Scientist: The target is the HTH crp-type domain-containing protein from Helicobacter anseris: MNSNRGLEMHSFIAHWIDSLMLKDLDLKQHILKALVNKNFINKERLYIDTQMCKGLLFILDGKARIFSLSKQGREIDLFYLDAGECCILSANCVYNSVEMDIILEFMQDTKTAILPSSILHILKDNIIFQNFLTHLLTKRLSQTITTLNITNFKSLSYKFSQFALKNMQNNSLYITHQELSNHLGSTRESLTRLLKKLEKQGIVKNLRKEIKIQDIDALKNLN

The starting minibinder is: DDEEEEEELIRLIEELKDDMKELRNTVYEDPEDQIKDFYKILRVMVELEEFEDFEFDDDFRKLFKAFLKFLRDFLNFLLFDFGDDD

This is the structural model for those sequences.
Amino acid sequence: MNSNRGLEMHSFIAHWIDSLMLKDLDLKQHILKALVNKNFINKERLYIDTQMCKGLLFILDGKARIFSLSKQGREIDLFYLDAGECCILSANCVYNSVEMDIILEFMQDTKTAILPSSILHILKDNIIFQNFLTHLLTKRLSQTITTLNITNFKSLSYKFSQFALKNMQNNSLYITHQELSNHLGSTRESLTRLLKKLEKQGIVKNLRKEIKIQDIDALKNLN
Amino acid sequence: DDEEEEEELIRLIEELKDDMKELRNTVYEDPEDQIKDFYKILRVMVELEEFEDFEFDDDFRKLFKAFLKFLRDFLNFLLFDFGDDD
Repeated sequence: MNSNRGLEMHSFIAHWIDSLMLKDLDLKQHILKALVNKNFINKERLYIDTQMCKGLLFILDGKARIFSLSKQGREIDLFYLDAGECCILSANCVYNSVEMDIILEFMQDTKTAILPSSILHILKDNIIFQNFLTHLLTKRLSQTITTLNITNFKSLSYKFSQFALKNMQNNSLYITHQELSNHLGSTRESLTRLLKKLEKQGIVKNLRKEIKIQDIDALKNLN
Repeated sequence: DDEEEEEELIRLIEELKDDMKELRNTVYEDPEDQIKDFYKILRVMVELEEFEDFEFDDDFRKLFKAFLKFLRDFLNFLLFDFGDDD
């Protein structure tokens, strides 16, 4: 009787366990026995906030993507996992963290190993494991921020530009400053200051209940 | 005013990116130093969340709040045993 689970330990995960430099051989064996091997097929999806409270999921062979759904139903890819990588979000219950509307989808047939939450509690005081977790968390947060374009925060001038390009008729917006500020999520005072600035730059002309676009190319380049 | 608010938001985002890069590139030997650097990141994320004219779309705002909560819970995991009678 052959069990691939008991005899086939992926060399990557064995190397990772060795890197923790555990001196207690009984502990090392406990961790090896506690690992859960699980295979997923291409396009299989796991809903992290409803289906995953398992532990750290390592990709042994294959590929996955982590994404969220926008209000419009678009898929927003946050990051990808290749062989040798780990998903920290699959351990949500260990951190008592819930309510991420995030989906893990396998992009090919994928072999995984899962380090159960009970083991995470045992390892939490190991400084090498702490470094691993913090580097992983900050890496994933950085990738997410980059994808969501947080480093390019959308200014009021950019929001005005996009609204105007979408809604102008005959190069004009027929709108009051109060109405426009409500659409853009700003105060009336902030919007009025912006529009006066743009008028000095020759980009718009402020009229009664109308904002005329004078320079469409400059409008398109507002940041 | 708008220019001051925009500049402060950009500064906070760049500070967050720098703090994450520093932490990611550091191999800690002392857990206190690691926790201290996590508090830098957490502080900046809290300032970003409290920014009144936070004009990211709703999808971003929801994910940012979820990640902030995740970071707080992760830090608590590093600091506490499951002694829940405190």

All structures and binding outcomes here are computed predictions, not measurements.

I'm thinking about E3F, D59G, D73E and F77N for the binder. Worth it?

Colleague: Probably not; binding is predicted to fall sharply. In the starting binder, F77 lies against target V94, Y95, H121 and K124, while D73 meets target Y95 and S97. Small, polar asparagine may cover that patch poorly, but the candidate has no reliable pose, and any of the four mutations could contribute.

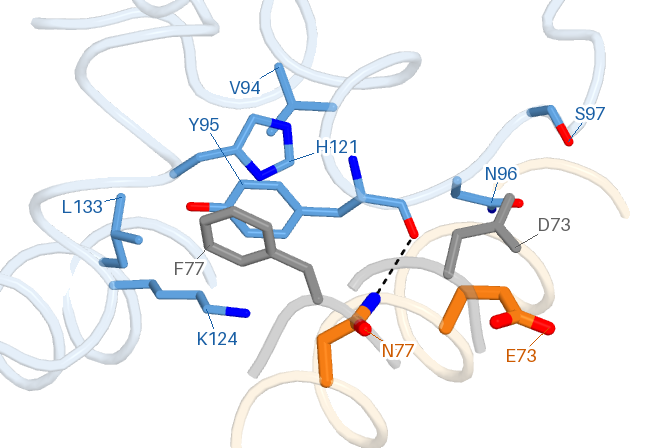
Binder F77N and D73E near target Y95, S97, H121 and K124, with old side chains gray, new ones orange and target residues blue. Each close-up shows one of several predicted models, with close polar atoms joined by dashes; the text counts only contacts that most of the models share.

Scientist: Suppose E55Q and F64H were present. Would this become a poorer binder?

Colleague: Yes, a much poorer one, by prediction. Binder E55 hydrogen-bonds to target K159 through its backbone, which glutamine could also do, and binder F64 only grazes target I150. Those contacts don't explain why the candidate lacks a dependable placement.

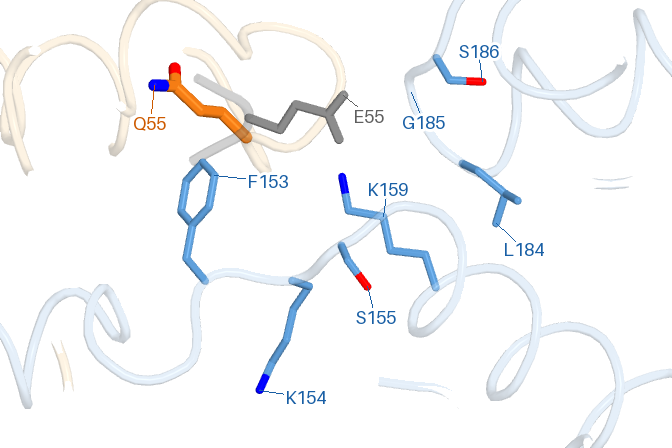
Binder E55Q near target F153, S155 and K159.

Scientist: What is the expected affinity change with E6K, Q34H, K69R and F77Y?

Colleague: A large predicted decrease. Originally, binder Q34 rests on target Q130 and T134, and binder K69 hydrogen-bonds to the backbone of target N96. F77Y keeps the ring but adds a hydroxyl, which needs room and a partner. Without a trustworthy new pose, the cause stays open.

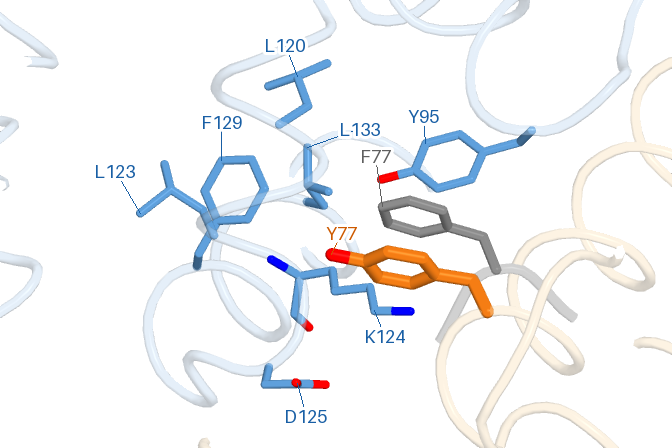
Binder F77Y near target Y95, L120, K124 and L133.

Scientist: Would F70Y with F77T be worthwhile?

Colleague: Probably not; a steep loss of binding is predicted. F70, on binder helix 4, sits in a largely hydrophobic patch including target I88, L89, Y95 and L137. Burying a hydroxyl there could be costly, as could losing the ring at binder 77, but the modelled complex is too uncertain to tell.

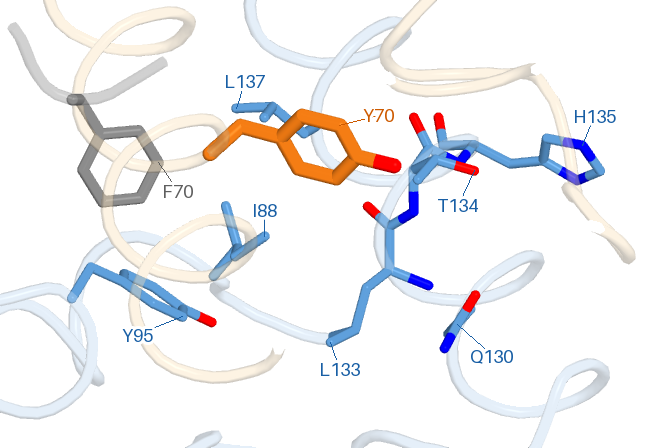
Binder F70Y, overlaid on the earlier design's pose, near target I88, Y95 and L137.

Scientist: With Q34A, F60T, L63I and F74Q, would binding be poorer?

Colleague: Yes, far poorer in the prediction. Binder F60 and L63 both originally touch target L148, while F74 meets target Y95, L133 and L137. Altering so much nonpolar packing at once may be the trouble, though no clear pose emerges and no single mutation can be blamed.

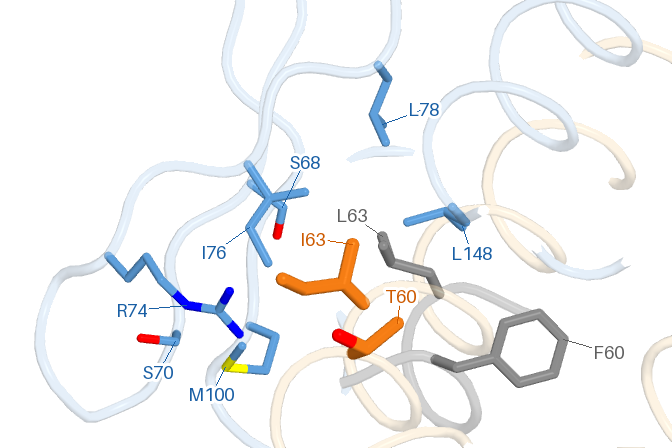
Binder L63I and F60T near target S68, I76, L78 and L148.

Scientist: What change should I expect from R24N, I41H, D58Y and F74I?

Colleague: A large decrease in predicted affinity, so the starting design remains the current lead. D58Y removes the charge behind a salt bridge to target K71, R24N shortens a side chain that reached target K139, and F74I reshapes one beside target L137. The candidate can't be placed reliably, so their separate effects are unknown.

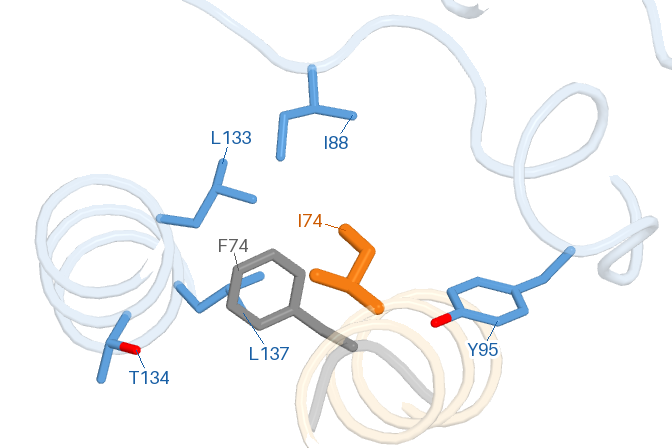
Binder F74I near target Y95, L133 and L137.

Scientist: How about R24Q, L63I, F70I and D73A? Worth making?

Colleague: Probably, yes. A gain in binding is predicted, and this becomes the current lead. Where binder R24 leaned on target K139, Q24 hydrogen-bonds to the backbone of target T138. Binder I63 exchanges target I102 for I76, the smaller I70 meets target M100 and L137, and A73 still touches target Y95. The new hydrogen bond and the removal of a charge beside that ring may both help. L63I also appeared in a losing candidate, so a group's result needn't apply to each member.

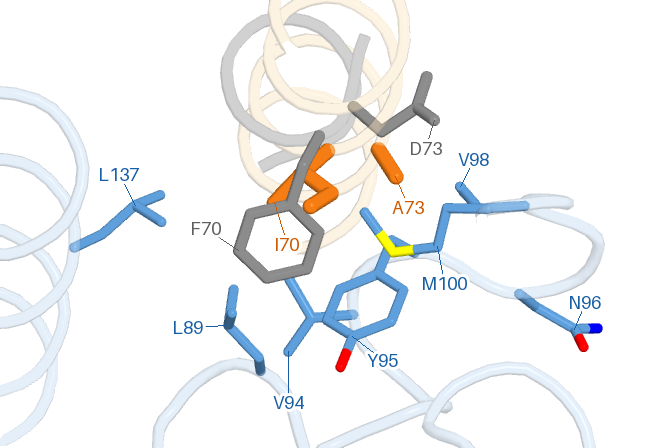
Binder F70I and D73A near target L89, Y95, M100 and L137.

Scientist: Suppose we add Y28F and F80Y. A poorer binder?

Colleague: No, it is predicted to be about as good, and the current lead stays. Binder loop residue 28 keeps its packing and backbone hydrogen bond with target N131, suggesting its hydroxyl is dispensable. Either ring at binder 80 merely brushes target K124.

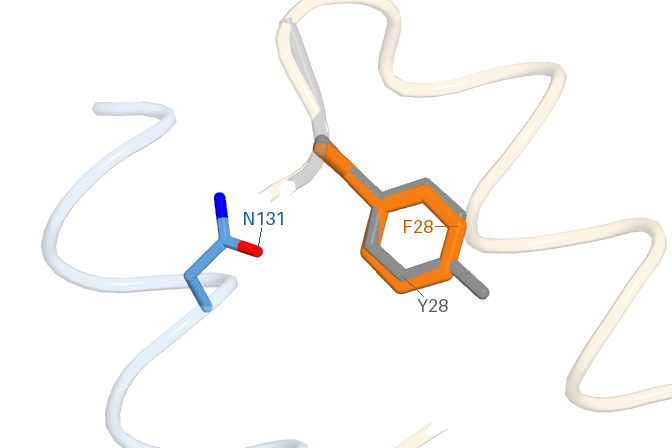
Binder Y28F beside target N131, with the old binder overlaid on the new pose.

Scientist: What is the expected affinity change for L23M with Q34M?

Colleague: A predicted increase, and both are carried forward. On binder helix 1, M23 keeps leucine's contact with target T138, gives up T134 and makes a backbone hydrogen bond to target H135. On helix 2, M34 loses glutamine's hydrogen bond to target T134 but lies across Q130, N131 and T134. Flexible methionine may fit the carbon portions of these polar residues well, though neither mutation appears alone.

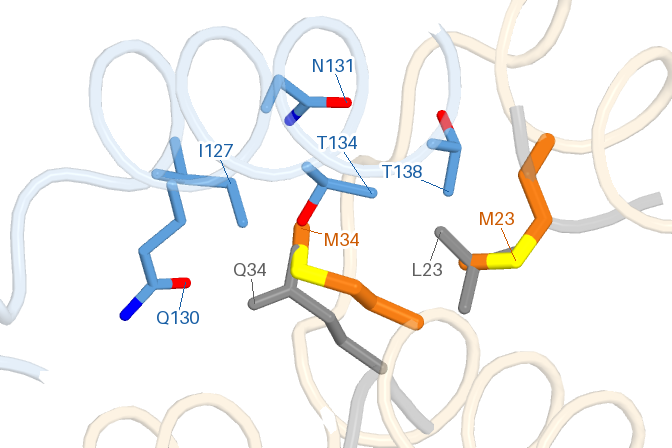
Binder Q34M and L23M near target Q130, N131, T134 and T138.

Scientist: I'm considering D2S, T26A, Y28D and F64L. Worth it?

Colleague: Probably not; binding is predicted to fall far below the current lead's. The binder loop at 26 and 28 loses its backbone hydrogen bonds to target H135 and N131, and L64 lacks phenylalanine's contact with target I145. Binder D81's salt bridge to target K124 also goes. Side chains can position a backbone, so the loop mutations may disrupt bonds they don't directly make.

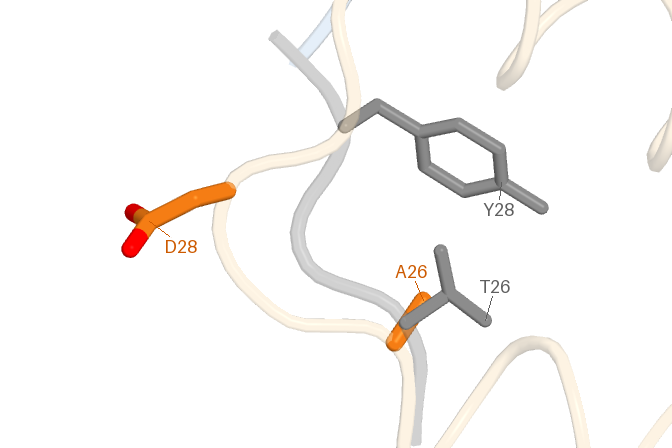
Binder Y28D and T26A, with the old binder overlaid on the new pose.

Scientist: If K17L, F38Y, F67M and F74Q were present, would binding suffer?

Colleague: No, it is predicted to improve, making this the current lead. Binder L17 adds target S142 to lysine's contact with I145. Binder M67 keeps target L141 and T144 while exchanging L89 for I145. Where the phenylalanines offered only packing, Y38 hydrogen-bonds to target T134 and Q74 to target Q130. Polar groups may suit these positions because they find partners, but the credit belongs to the set; F74Q was also in an earlier losing candidate.

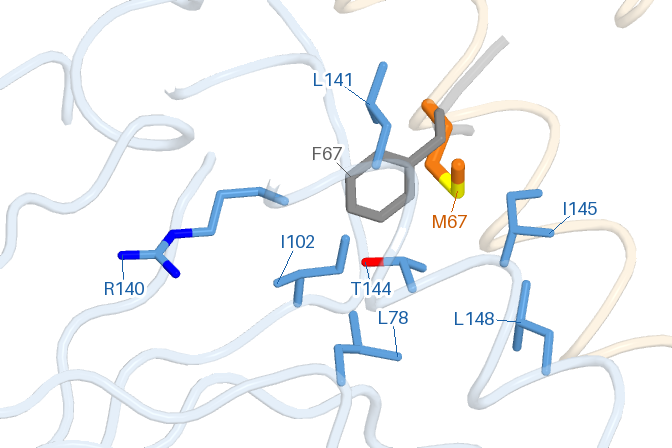
Binder F67M near target L141, T144 and I145.

Scientist: What should M23L, F56Q, D59N and M67V do to affinity?

Colleague: A decrease is expected. Neutral N59 hydrogen-bonds to the backbone of target L69 but forfeits aspartate's salt bridge with target R74. Binder 23 loses its bond to target H135, binder 56 leaves target S190, and the shorter V67 no longer reaches target T144. Lost charge pairing and reach are both plausible causes.

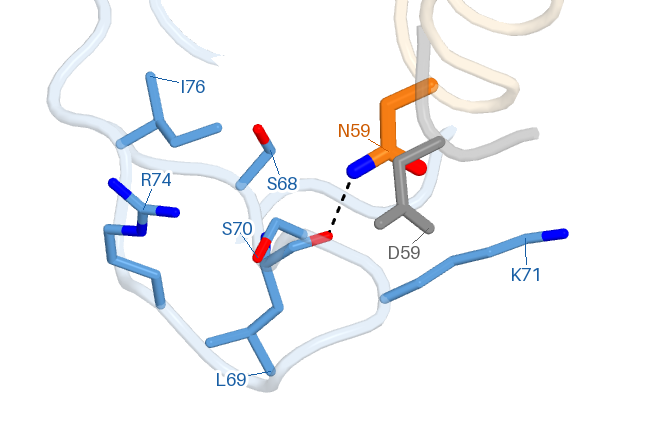
Binder D59N near target L69, S70 and R74.

Scientist: Are E6R, I13F, Y28M and L78K worth adding?

Colleague: Probably not; much weaker binding is predicted. Binder R6 and F13 gain contact with target F153, but the binder shifts. Its residues 24, 26 and 28 lose hydrogen bonds along the target's N131 to S142 stretch, and K78 lacks leucine's contact with target Q130. The added contacts apparently can't compensate.

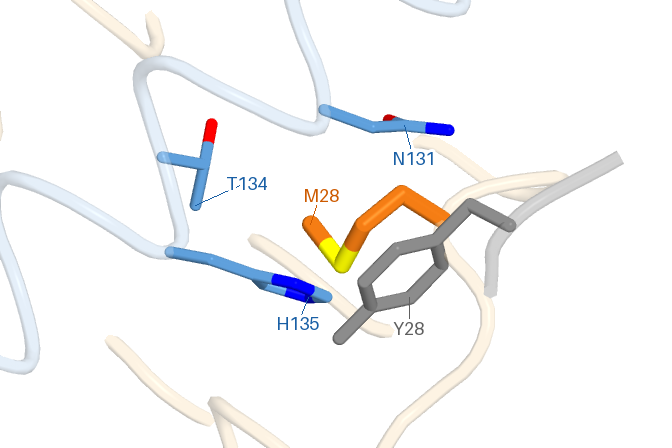
Binder Y28M near target N131, T134 and H135.

Scientist: Suppose it carried F51L and A66M. Would it bind less well?

Colleague: No, about as well, by prediction, so neither is kept. Binder 51 has no consistent target contact either way. Binder M66 settles against target M100 and I102, where alanine only skimmed M100, yet that extra packing brings no evident gain.

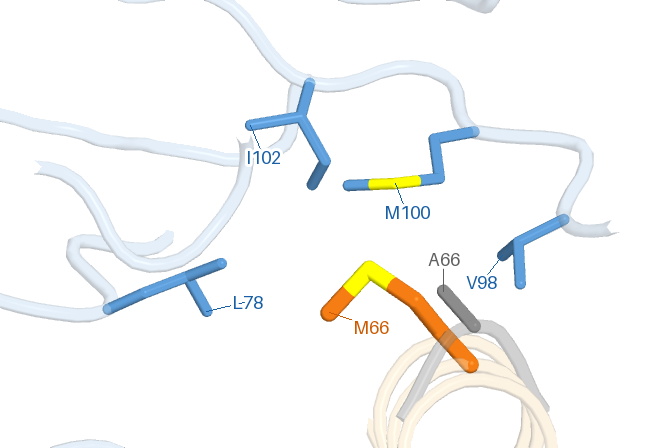
Binder A66M near target M100 and I102.

Scientist: What affinity change is expected for Q24L with F64L?

Colleague: A large predicted decrease. Binder Q24 hydrogen-bonds to target S142 and the backbone of T138; leucine still touches T138 but cannot make those bonds. Binder L64 gains target F153, while the pose moves and binder L17, M23 and I63 lose contacts. Glutamine may hold helix 1 in register, although F64L has appeared only in heavy losses and could share the blame.

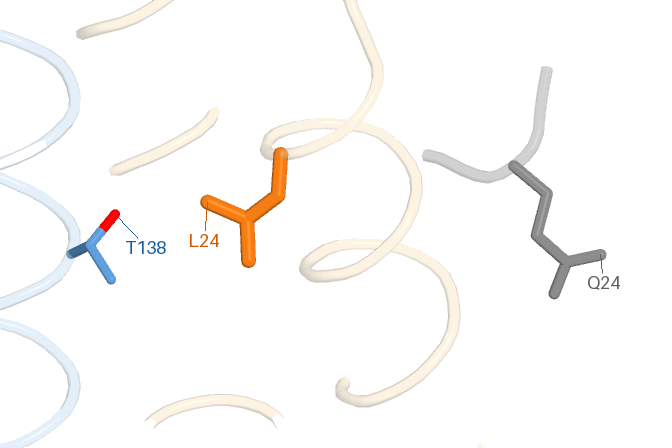
Binder Q24L beside target T138, with the old binder overlaid on the new pose.

Scientist: Which design comes out best overall?

Colleague: The one carrying K17L, L23M, R24Q, Q34M, F38Y, L63I, F67M, F70I, D73A and F74Q. Its interface is modelled with confidence, and it is predicted to bind far better than the start: DDEEEEEELIRLIEELLDDMKEMQNTVYEDPEDMIKDYYKILRVMVELEEFEDFEFDDDFRKIFKAMLKILRAQLNFLLFDFGDDD

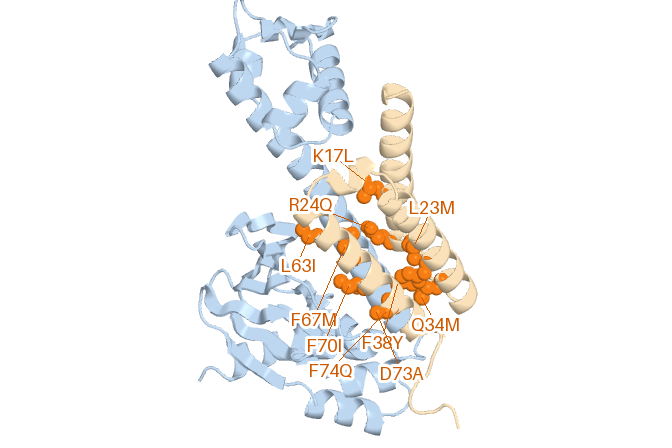
The final complex, with the target pale blue, the binder pale orange and side chains differing from the start as orange spheres.

Scientist: So what does this target want from a binder?

Colleague: The predictions favor nonpolar coverage of the target's helical Q130 to L148 stretch, through binder L17, M20, M23, M34, F60 and M67, with I63, I70 and F77 reaching adjoining patches. Among these, they favor side chains that hydrogen-bond: binder Q24 to target T138 and S142, Y38 to target T134, and Q74 to target Q130. At the edge, acidic binder D57 and D59 pair with target R74, and basic binder K62 with target D101.

They also favor keeping binder T26 and an aromatic residue at 28, whose backbones engage target H135 and N131. They disfavor combinations that disturb that loop, put leucine at binder 24 or 64, neutralize D59 or replace F77, and extra contact alone is no guarantee of a gain. Since the mutations came in groups, each preference for a single position remains an inference.